The starting design is a nanobody that lies against the strands and loops of its target, an EF-hand domain-containing protein from a Deltaproteobacteria bacterium. All structures and binding effects here are predicted by computer, not measured in a laboratory.

Target: MSIIDLTNMAMEDTFEATILPKGEEAKLRLINIVTGTDKNNEAYMMPFFESVDDPYCKEFGDYLPLPNSDMSPKKLNDSKNRINSFLAAFDIDGSKEIVIEEVRGNEGWAILGIGTDQSDQPVNKISRYSSGQ

Starting design: EVQLVESGGGVVQPGGSLRLSCAASGSDDSISFMAWYRQAPGKQRELVALIFRRGYTYSADSVKGRFTISRVNAKDTVYLQMNSLRPEDTALYYCYMFYISPEYPDDYWGQGTLVTVSS

Predicted starting complex, target first:
């Protein structure tokens, strides 16, 4: 039996995504933050971003393990610094509980790199969050 | 007002396939985020897969390679193709969508569609 089933493949809904240059600062909009626990039951958050200036730029995310008591002192410090940089870049008050719905749409700047998504396709990644401007 | 209409759940043998679909009643191509979540009895609701307007997708490790999320932006419809189903995939599957708009920050959840994988 040979069948090709394209009915749930969205064949008419196509576009070409772009990838922003490695090493340049880009203005980003925070779309969402997804939270969860990994296979070791350790908490994380994943913010996801779109380009403010390029409407065809593919969305991308960052992976931020949340601080915990099992981390080495260096790993804990690096985790806190990256999270604090993310919060500062996107004008998020980390001294209180963060209401994800209230911070969606916030804008910020970051220096971008290029990595791969789960399908081994190119996608931007956050090299570092920008603290100014 | 947006309402989500889910379909495609059912009972299937291990190794089988199902296709879930979820359509928003409003046709608004500003929906930025669509996802499927699931909740098994006695467990916390967990992300299964997500998709953004421009095609970025992410799937949880437990379903990576077996489940494929897709969307049709013109219809505000999201799909979950579920292949190689396992008993641990048994759960109530929820569609989730929202707009990225500070003026209209509503989140929308479906009622859930049950998937049962049993021999």
């Amino acid at each position: 039996m040979s069948i090709i089933d394209l009915t749930n493949m969205a064949m008419e809904d196509t576009f070409e995504a772009t990838i922003l240059p490695k090493g340049e600062e880009a203005k980003l909009r925070l779309i969402n933050i997804v939270t969860g626990t990994d296979k070791n039951n350790e908490a994380y958050m994943m913010p996801f971003f779109e380009s403010v200036d390029d409407p065809y730029c593919k969305e991308f995310g960052d992976y931020l393990p949340l601080p915990n008591s099992d981390m080495s002192p260096k790993k804990l410090n690096d985790s806190k610094n990256r999270i604090n940089s993310f919060l500062a870049a996107f004008d998020i008050d980390g001294s209180k509980e963060i209401v994800i719905e209230e911070v969606r749409g916030n804008e910020g700047w970051a220096i971008l790199g290029i990595g791969t998504d789960q399908s081994d396709q190119p996608v931007n990644k956050i090299s570092r969050y920008s603290s100014g401007q | 007002e947006v309402q989500l209409v889910e379909s495609g759940g059912g009972v299937v043998q291990p190794g089988g396939s199902l296709r879930l679909s979820c359509a928003a009643s409003g046709s608004d191509d500003s929906i930025s985020f669509m996802a499927w979540y699931r909740q098994a009895p006695g467990k916390q609701r967990e992300l299964v897969a997500l998709i953004f307007r421009r095609g970025y997708t992410y799937s949880a490790d437990s379903v990576k390679g077996r489940f494929t999320i897709s969307r049709v932006n013109a219809k505000d419809t999201v799909y979950l193709q579920m292949n190689s189903l396992r008993p641990e995939d048994t759960a109530l599957y929820y569609c989730y969508m929202f707009y990225i708009s500070p003026e209209y920050p509503d989140d929308y959840w479906g009622q859930g569609t049950l998937v049962t994988v049993s021999s």

Numbering is sequential along each chain. The binder's CDR2 gathers L50, F52 and Y56 around the target's F48, while its R54 forms salt bridges with the target's E50 and E59. Its CDR3 meets the target's I31, N32 and R104. Every change is to the binder, and each trial is compared with the running best.

Problem. Are L50Y and G55N bad news for binding?

Solution. Yes, the prediction is very bad news. In CDR2, L50 rests on the target's F48, and G55 grazes its K58 and E59. Tyrosine may crowd F48, or the loop may need glycine's flexibility, but no reliable pose emerges to tell us. The starting design stays.

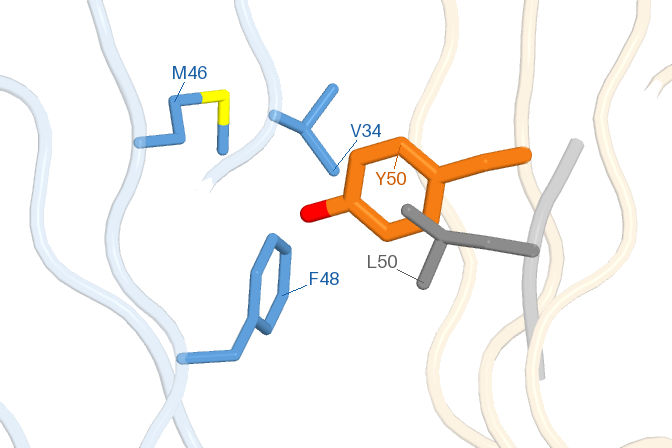
L50Y near the target's V34, M46 and F48, with the old side chain gray, the new one orange and target residues blue. These views use one predicted model apiece and draw its polar contacts as dashes; the text counts only contacts that most of the models share.

Problem. Do F52H and R54L disrupt association with the target?

Solution. Yes, predicted association is severely disrupted. F52 lies against the target's I31, F48 and E59, and histidine is more polar. Leucine cannot make the salt bridges of R54. With no dependable pose, neither change can be singled out, and both are dropped.

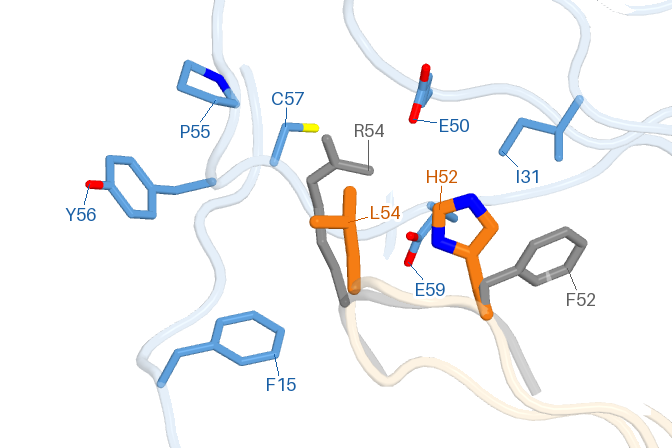
R54L and F52H, laid onto the earlier pose, near the target's F15, I31, E50 and E59.

Problem. Could F33T and L50R give a tighter hold?

Solution. No, the modelled hold is far looser. F33, in CDR1, only brushes the target's N32 and V34. Arginine at 50 would bring charge to a hydrophobic contact with the target's F48, a plausible cost, though the variant cannot be placed with confidence. Neither is kept.

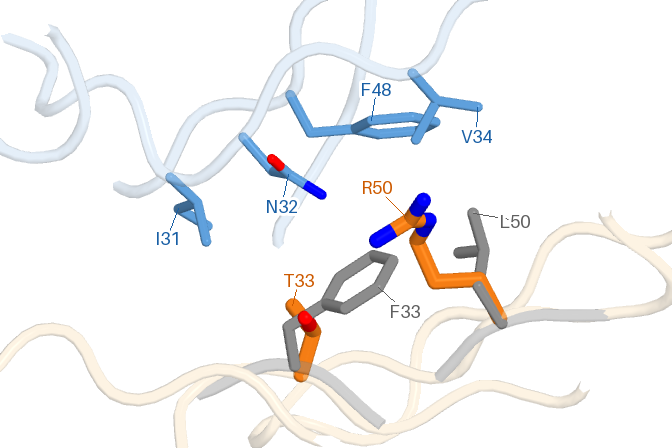
L50R and F33T, laid onto the earlier pose, near the target's N32, V34 and F48.

Problem. Are Y56I and Y58M bad news?

Solution. Yes, binding is predicted to suffer greatly. The binder's Y56 touches the target's F48, K58, E59, F60 and V123, and Y58 meets the target's M46 and Q118. Losing both flat rings may remove too much packing, although there is no trustworthy pose to inspect. Both tyrosines stay.

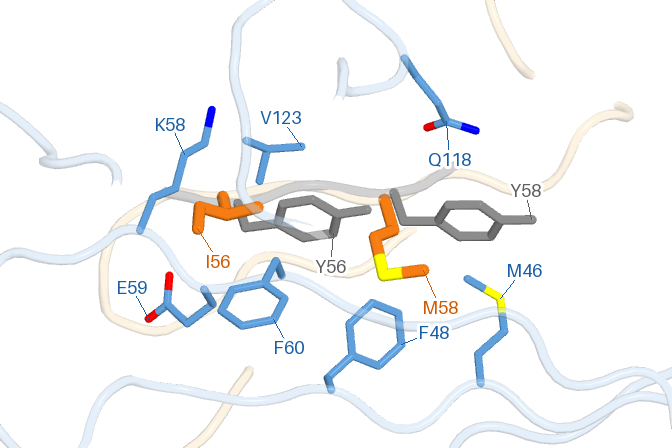
Y56I and Y58M, laid onto the earlier pose, near the target's M46, F48, F60 and Q118.

Problem. Do F33K and Y56F disrupt association?

Solution. Yes, drastically, in the prediction. Position 56 keeps its ring beside the target's F48 and loses only a hydroxyl, while position 33 gains a charge near the target's V34. The earlier contacts do not explain so large a fall, and no firm pose forms. Both are discarded.

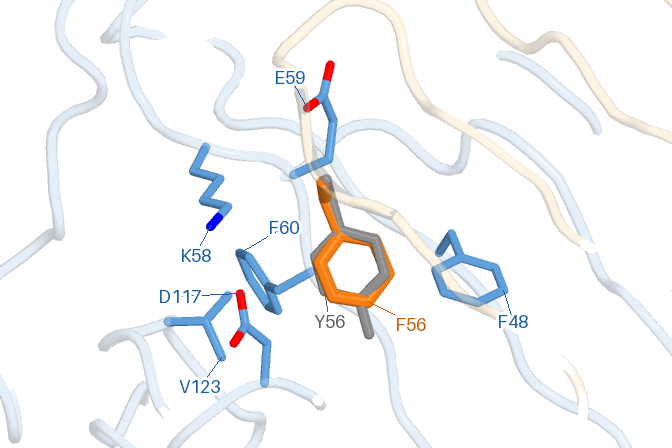
Y56F, laid onto the earlier pose, near the target's F48, F60 and V123.

Problem. Could F33Q and F52R tighten the hold?

Solution. No, a much looser hold is expected. Arginine might pair with the target's E59, but it replaces a ring resting on the target's hydrophobic I31 and F48. Glutamine also makes position 33 polar. No convincing pose results, and the starting design remains the running best.

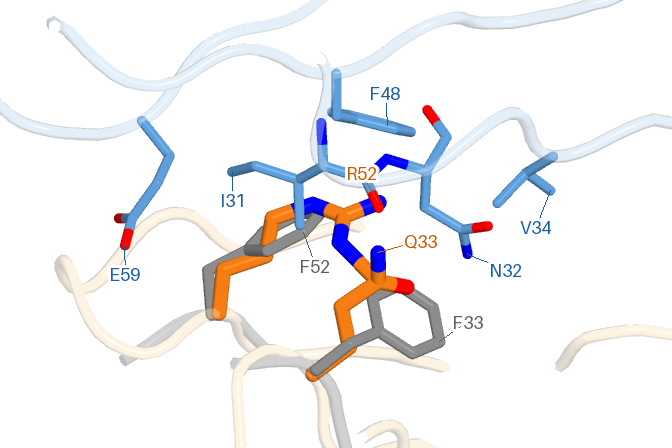
F52R and F33Q, laid onto the earlier pose, near the target's I31, V34, F48 and E59.

Problem. Are Y58F and F98L bad news?

Solution. No, they are predicted good news. Without its hydroxyl, F58 keeps the target's M46 and Q118 and adds its Y44. In CDR3, the smaller L98 retains the target's N32 and R104 but leaves I31. The binder's L47 and L50 also reach the target's V34, suggesting a snugger seating, although its Y56 loses the target's K58 and E59. Both changes enter the running best.

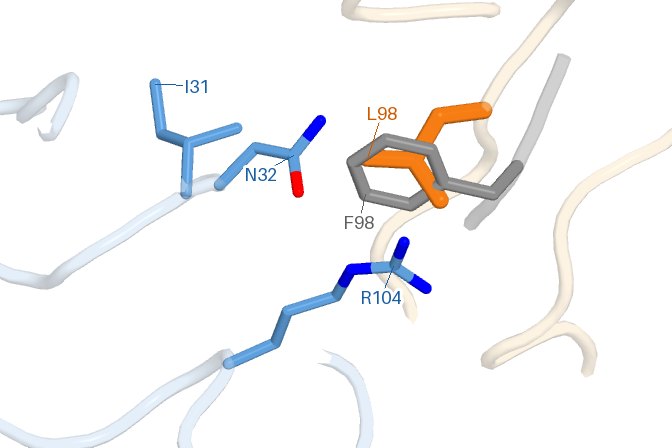
F98L beside the target's I31, N32 and R104.

Problem. Do F52L and R54F disrupt association?

Solution. No, predicted association is promoted. L52 keeps the target's F48 and E59 and releases I31. F54 gives up arginine's salt bridge to the target's E59 and hydrogen bond to its P55 backbone, but still lies against the target's F15, Y56 and K58, and adds A17. A ring may suit this largely nonpolar patch, especially as the binder's R53 now takes over the salt bridge. Both changes are carried forward.

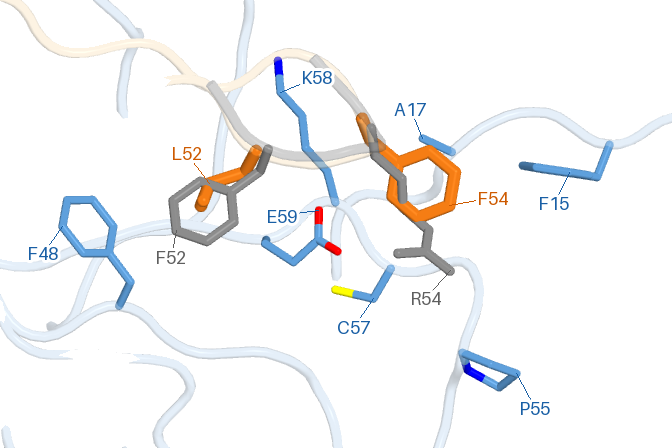
R54F and F52L among the target's F15, A17, F48, K58 and E59.

Problem. Could F33M and I100R give a tighter hold?

Solution. Yes, the computed hold is tighter. F33 has by now settled on the target's I31, N32, V34 and F48, and flexible methionine keeps all but I31. R100 trades isoleucine's contact with the target's I31 for a salt bridge to its E50, which the binder's R53 also gains. These pairings may outweigh the repulsion between R100 and the target's nearby R29. This becomes the running best.

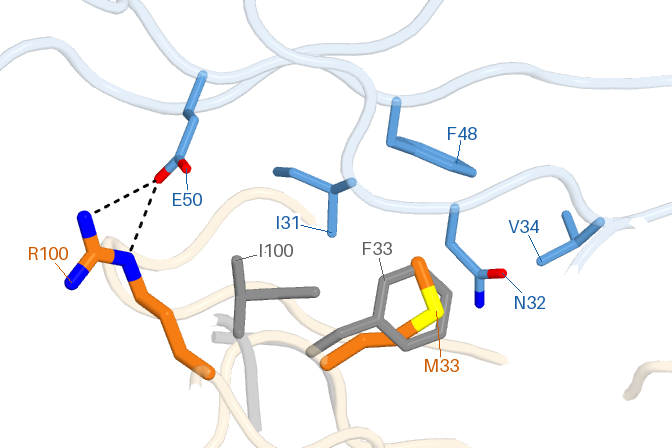
F33M and I100R near the target's N32, V34, F48 and E50.

Problem. Are S59G and D107E bad news?

Solution. No, the predicted news is neither good nor bad. Position 59 bonds to the target's Q118 through its backbone, which glycine preserves. E107 keeps aspartate's salt bridge to the target's R104, though the binder's Y96 loses its hydrogen bond there. The running best is unchanged.

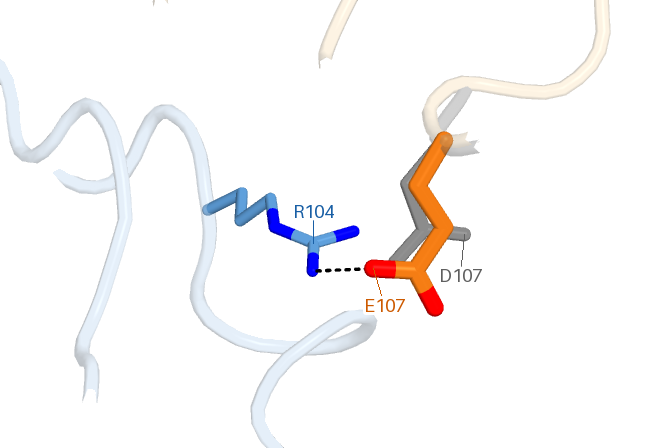
D107E beside the target's R104.

Problem. Do L50A and Y96G disrupt association?

Solution. Yes, modelled association is heavily disrupted. L50 covers the target's V34 and F48, and Y96 hydrogen-bonds to its N32 and R104. Neither small replacement keeps a steady contact, and the binder's M33 also slips off V34. Lost packing and lost hydrogen bonds probably both matter. Neither change is kept.

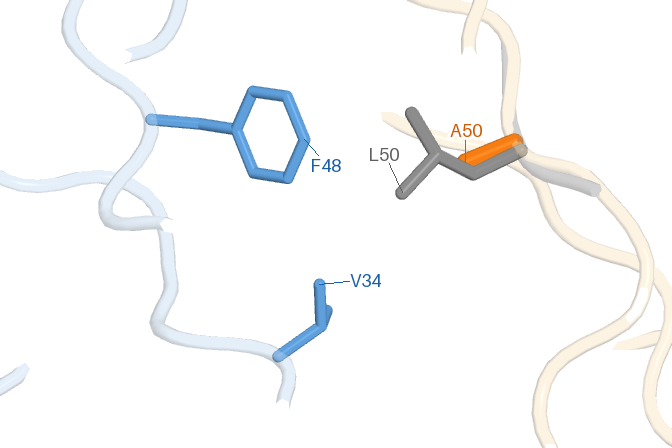
L50A beside the target's V34 and F48.

Problem. Could T57K and L98F tighten the hold?

Solution. No, the expected hold is looser. Like threonine, K57 merely skims the target around Q118 and S119. F98 meets the same target residues that L98 now does: I31, N32 and R104. The cost may lie elsewhere, as the binder's R53 loses its salt bridge to the target's E50, and Y96 its bond to R104. Both are dropped.

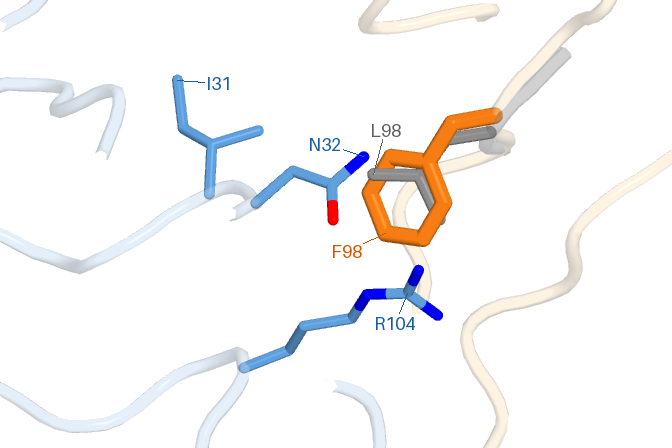
L98F beside the target's I31, N32 and R104.

Problem. Are T57I and L98R bad news?

Solution. Yes, they are bad news for predicted binding. I57 remains at the fringe of the interface. R98 abandons the target's I31 and N32 and puts a positive charge beside its R104, which likely repels it. The binder's Y96 again loses its bond to R104. The running best stands.

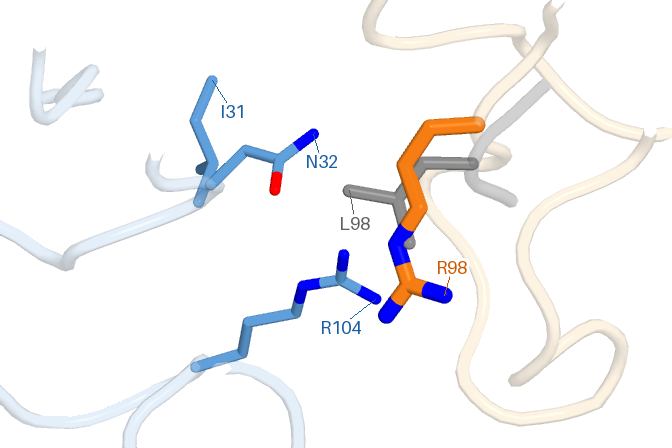
L98R beside the target's I31, N32 and R104.

Problem. Do L52D and L98F disrupt association?

Solution. Yes, computed association falls sharply. D52 loses leucine's contact with the target's F48 and sets a negative charge beside its E59, while F98 keeps the same neighbours. L98F cost less when paired with T57K, which points to aspartate as the likelier cause. Neither is adopted.

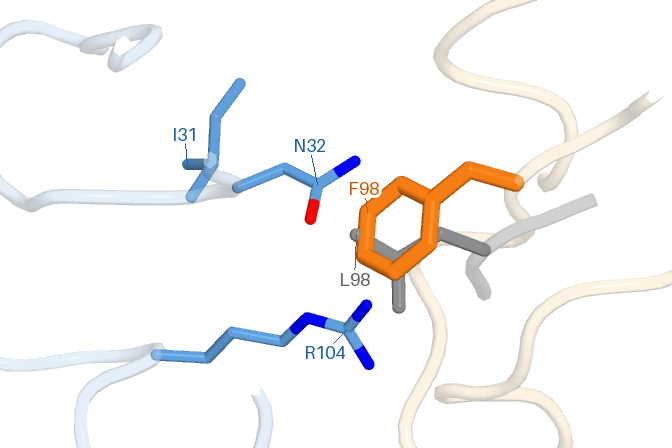
L98F near the target's I31, N32 and R104.

Problem. Could L52N and F54M give a tighter hold?

Solution. No, the predicted hold is far looser. N52 still touches the target's F48 and E59, but with a polar amide. M54 loses the target's F15 and C57, both now reached by the phenylalanine ring. The binder's R53 also loses its backbone hydrogen bond to E59, hinting at an unsettled loop. Both are set aside.

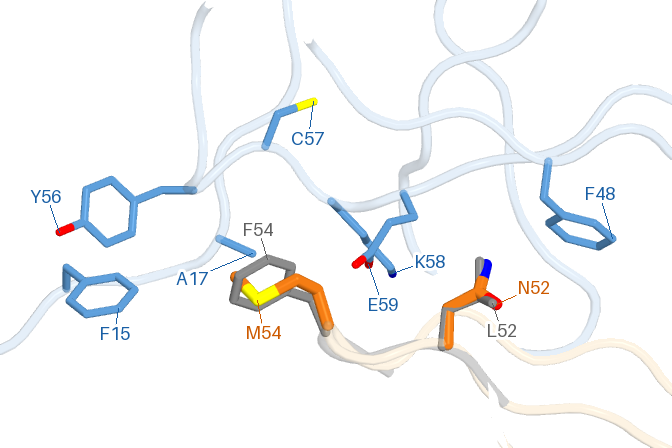
F54M and L52N among the target's F15, F48, C57 and E59.

Problem. Are L52K and F54W bad news?

Solution. Yes, very bad news in the model. Lysine brings charge to leucine's place on the target's F48, and tryptophan may be too bulky for the site by its F15 and C57. Without a credible pose, these remain guesses. Neither is kept.

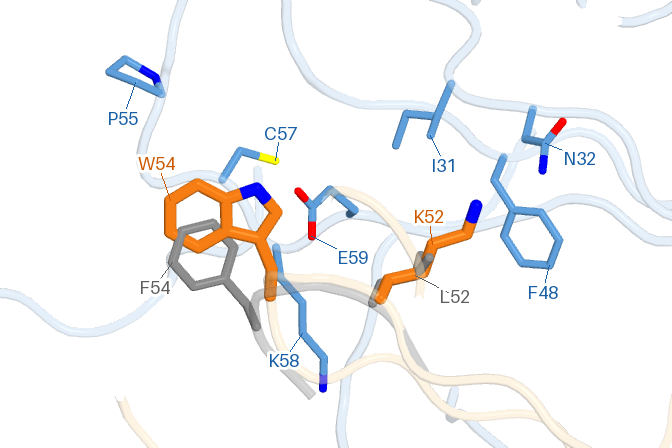
F54W and L52K, laid onto the earlier pose, near the target's F48, C57, K58 and E59.

Problem. Do L52S and Y56W disrupt association?

Solution. Yes, predicted association is greatly weakened. S52 still touches the target's F48 and E59 but offers little hydrophobic surface. W56 exchanges the target's F60 for G61, while the binder's L50 comes off F48 and R53 loses its backbone bond to E59. The cluster around F48 seems to loosen, and both changes are dropped.

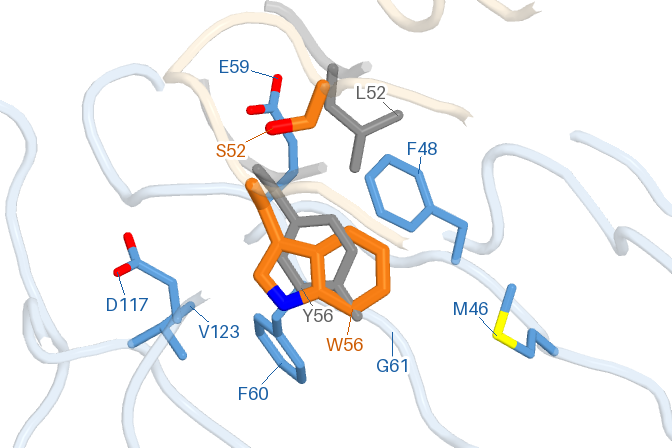
Y56W and L52S among the target's F48, E59, F60 and G61.

The best design overall carries F33M, F52L, R54F, Y58F, F98L and I100R. It is predicted to bind far better than the start, with a confidently modelled interface.

Final design: EVQLVESGGGVVQPGGSLRLSCAASGSDDSISMMAWYRQAPGKQRELVALILRFGYTFSADSVKGRFTISRVNAKDTVYLQMNSLRPEDTALYYCYMLYRSPEYPDDYWGQGTLVTVSS

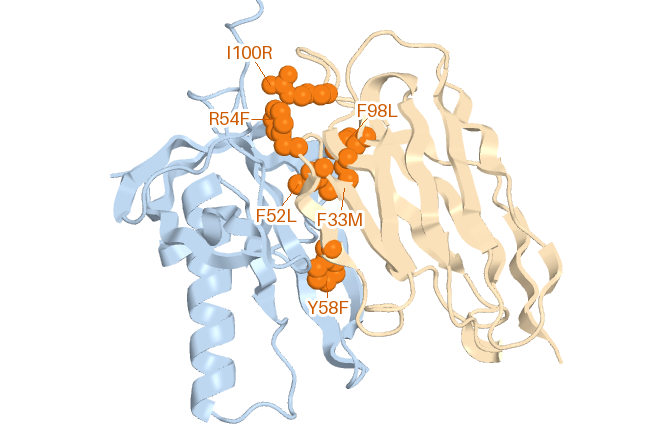
The final complex, with the target pale blue, the binder pale orange and side chains that differ from the start as orange spheres.

What does this target want? Because the changes came in pairs, individual preferences are inferences. The predictions favor hydrophobic cover for the target's V34 and F48, supplied by the binder's M33, L50, L52 and Y56. They favor phenylalanine at binder position 54, against the target's F15 and A17, and at 58, against its Y44 and M46. Around that core, they favor the binder's R53 and R100 facing the target's acidic E50, with R53 also reaching E59. Near the target's R104, they favor leucine at 98, a hydrogen-bonding tyrosine at 96 and either acid at 107.

The predictions argue against polar or charged side chains at binder positions 33 and 52, against replacing L50 or Y56, and against placing like charges beside the target's E59 or R104.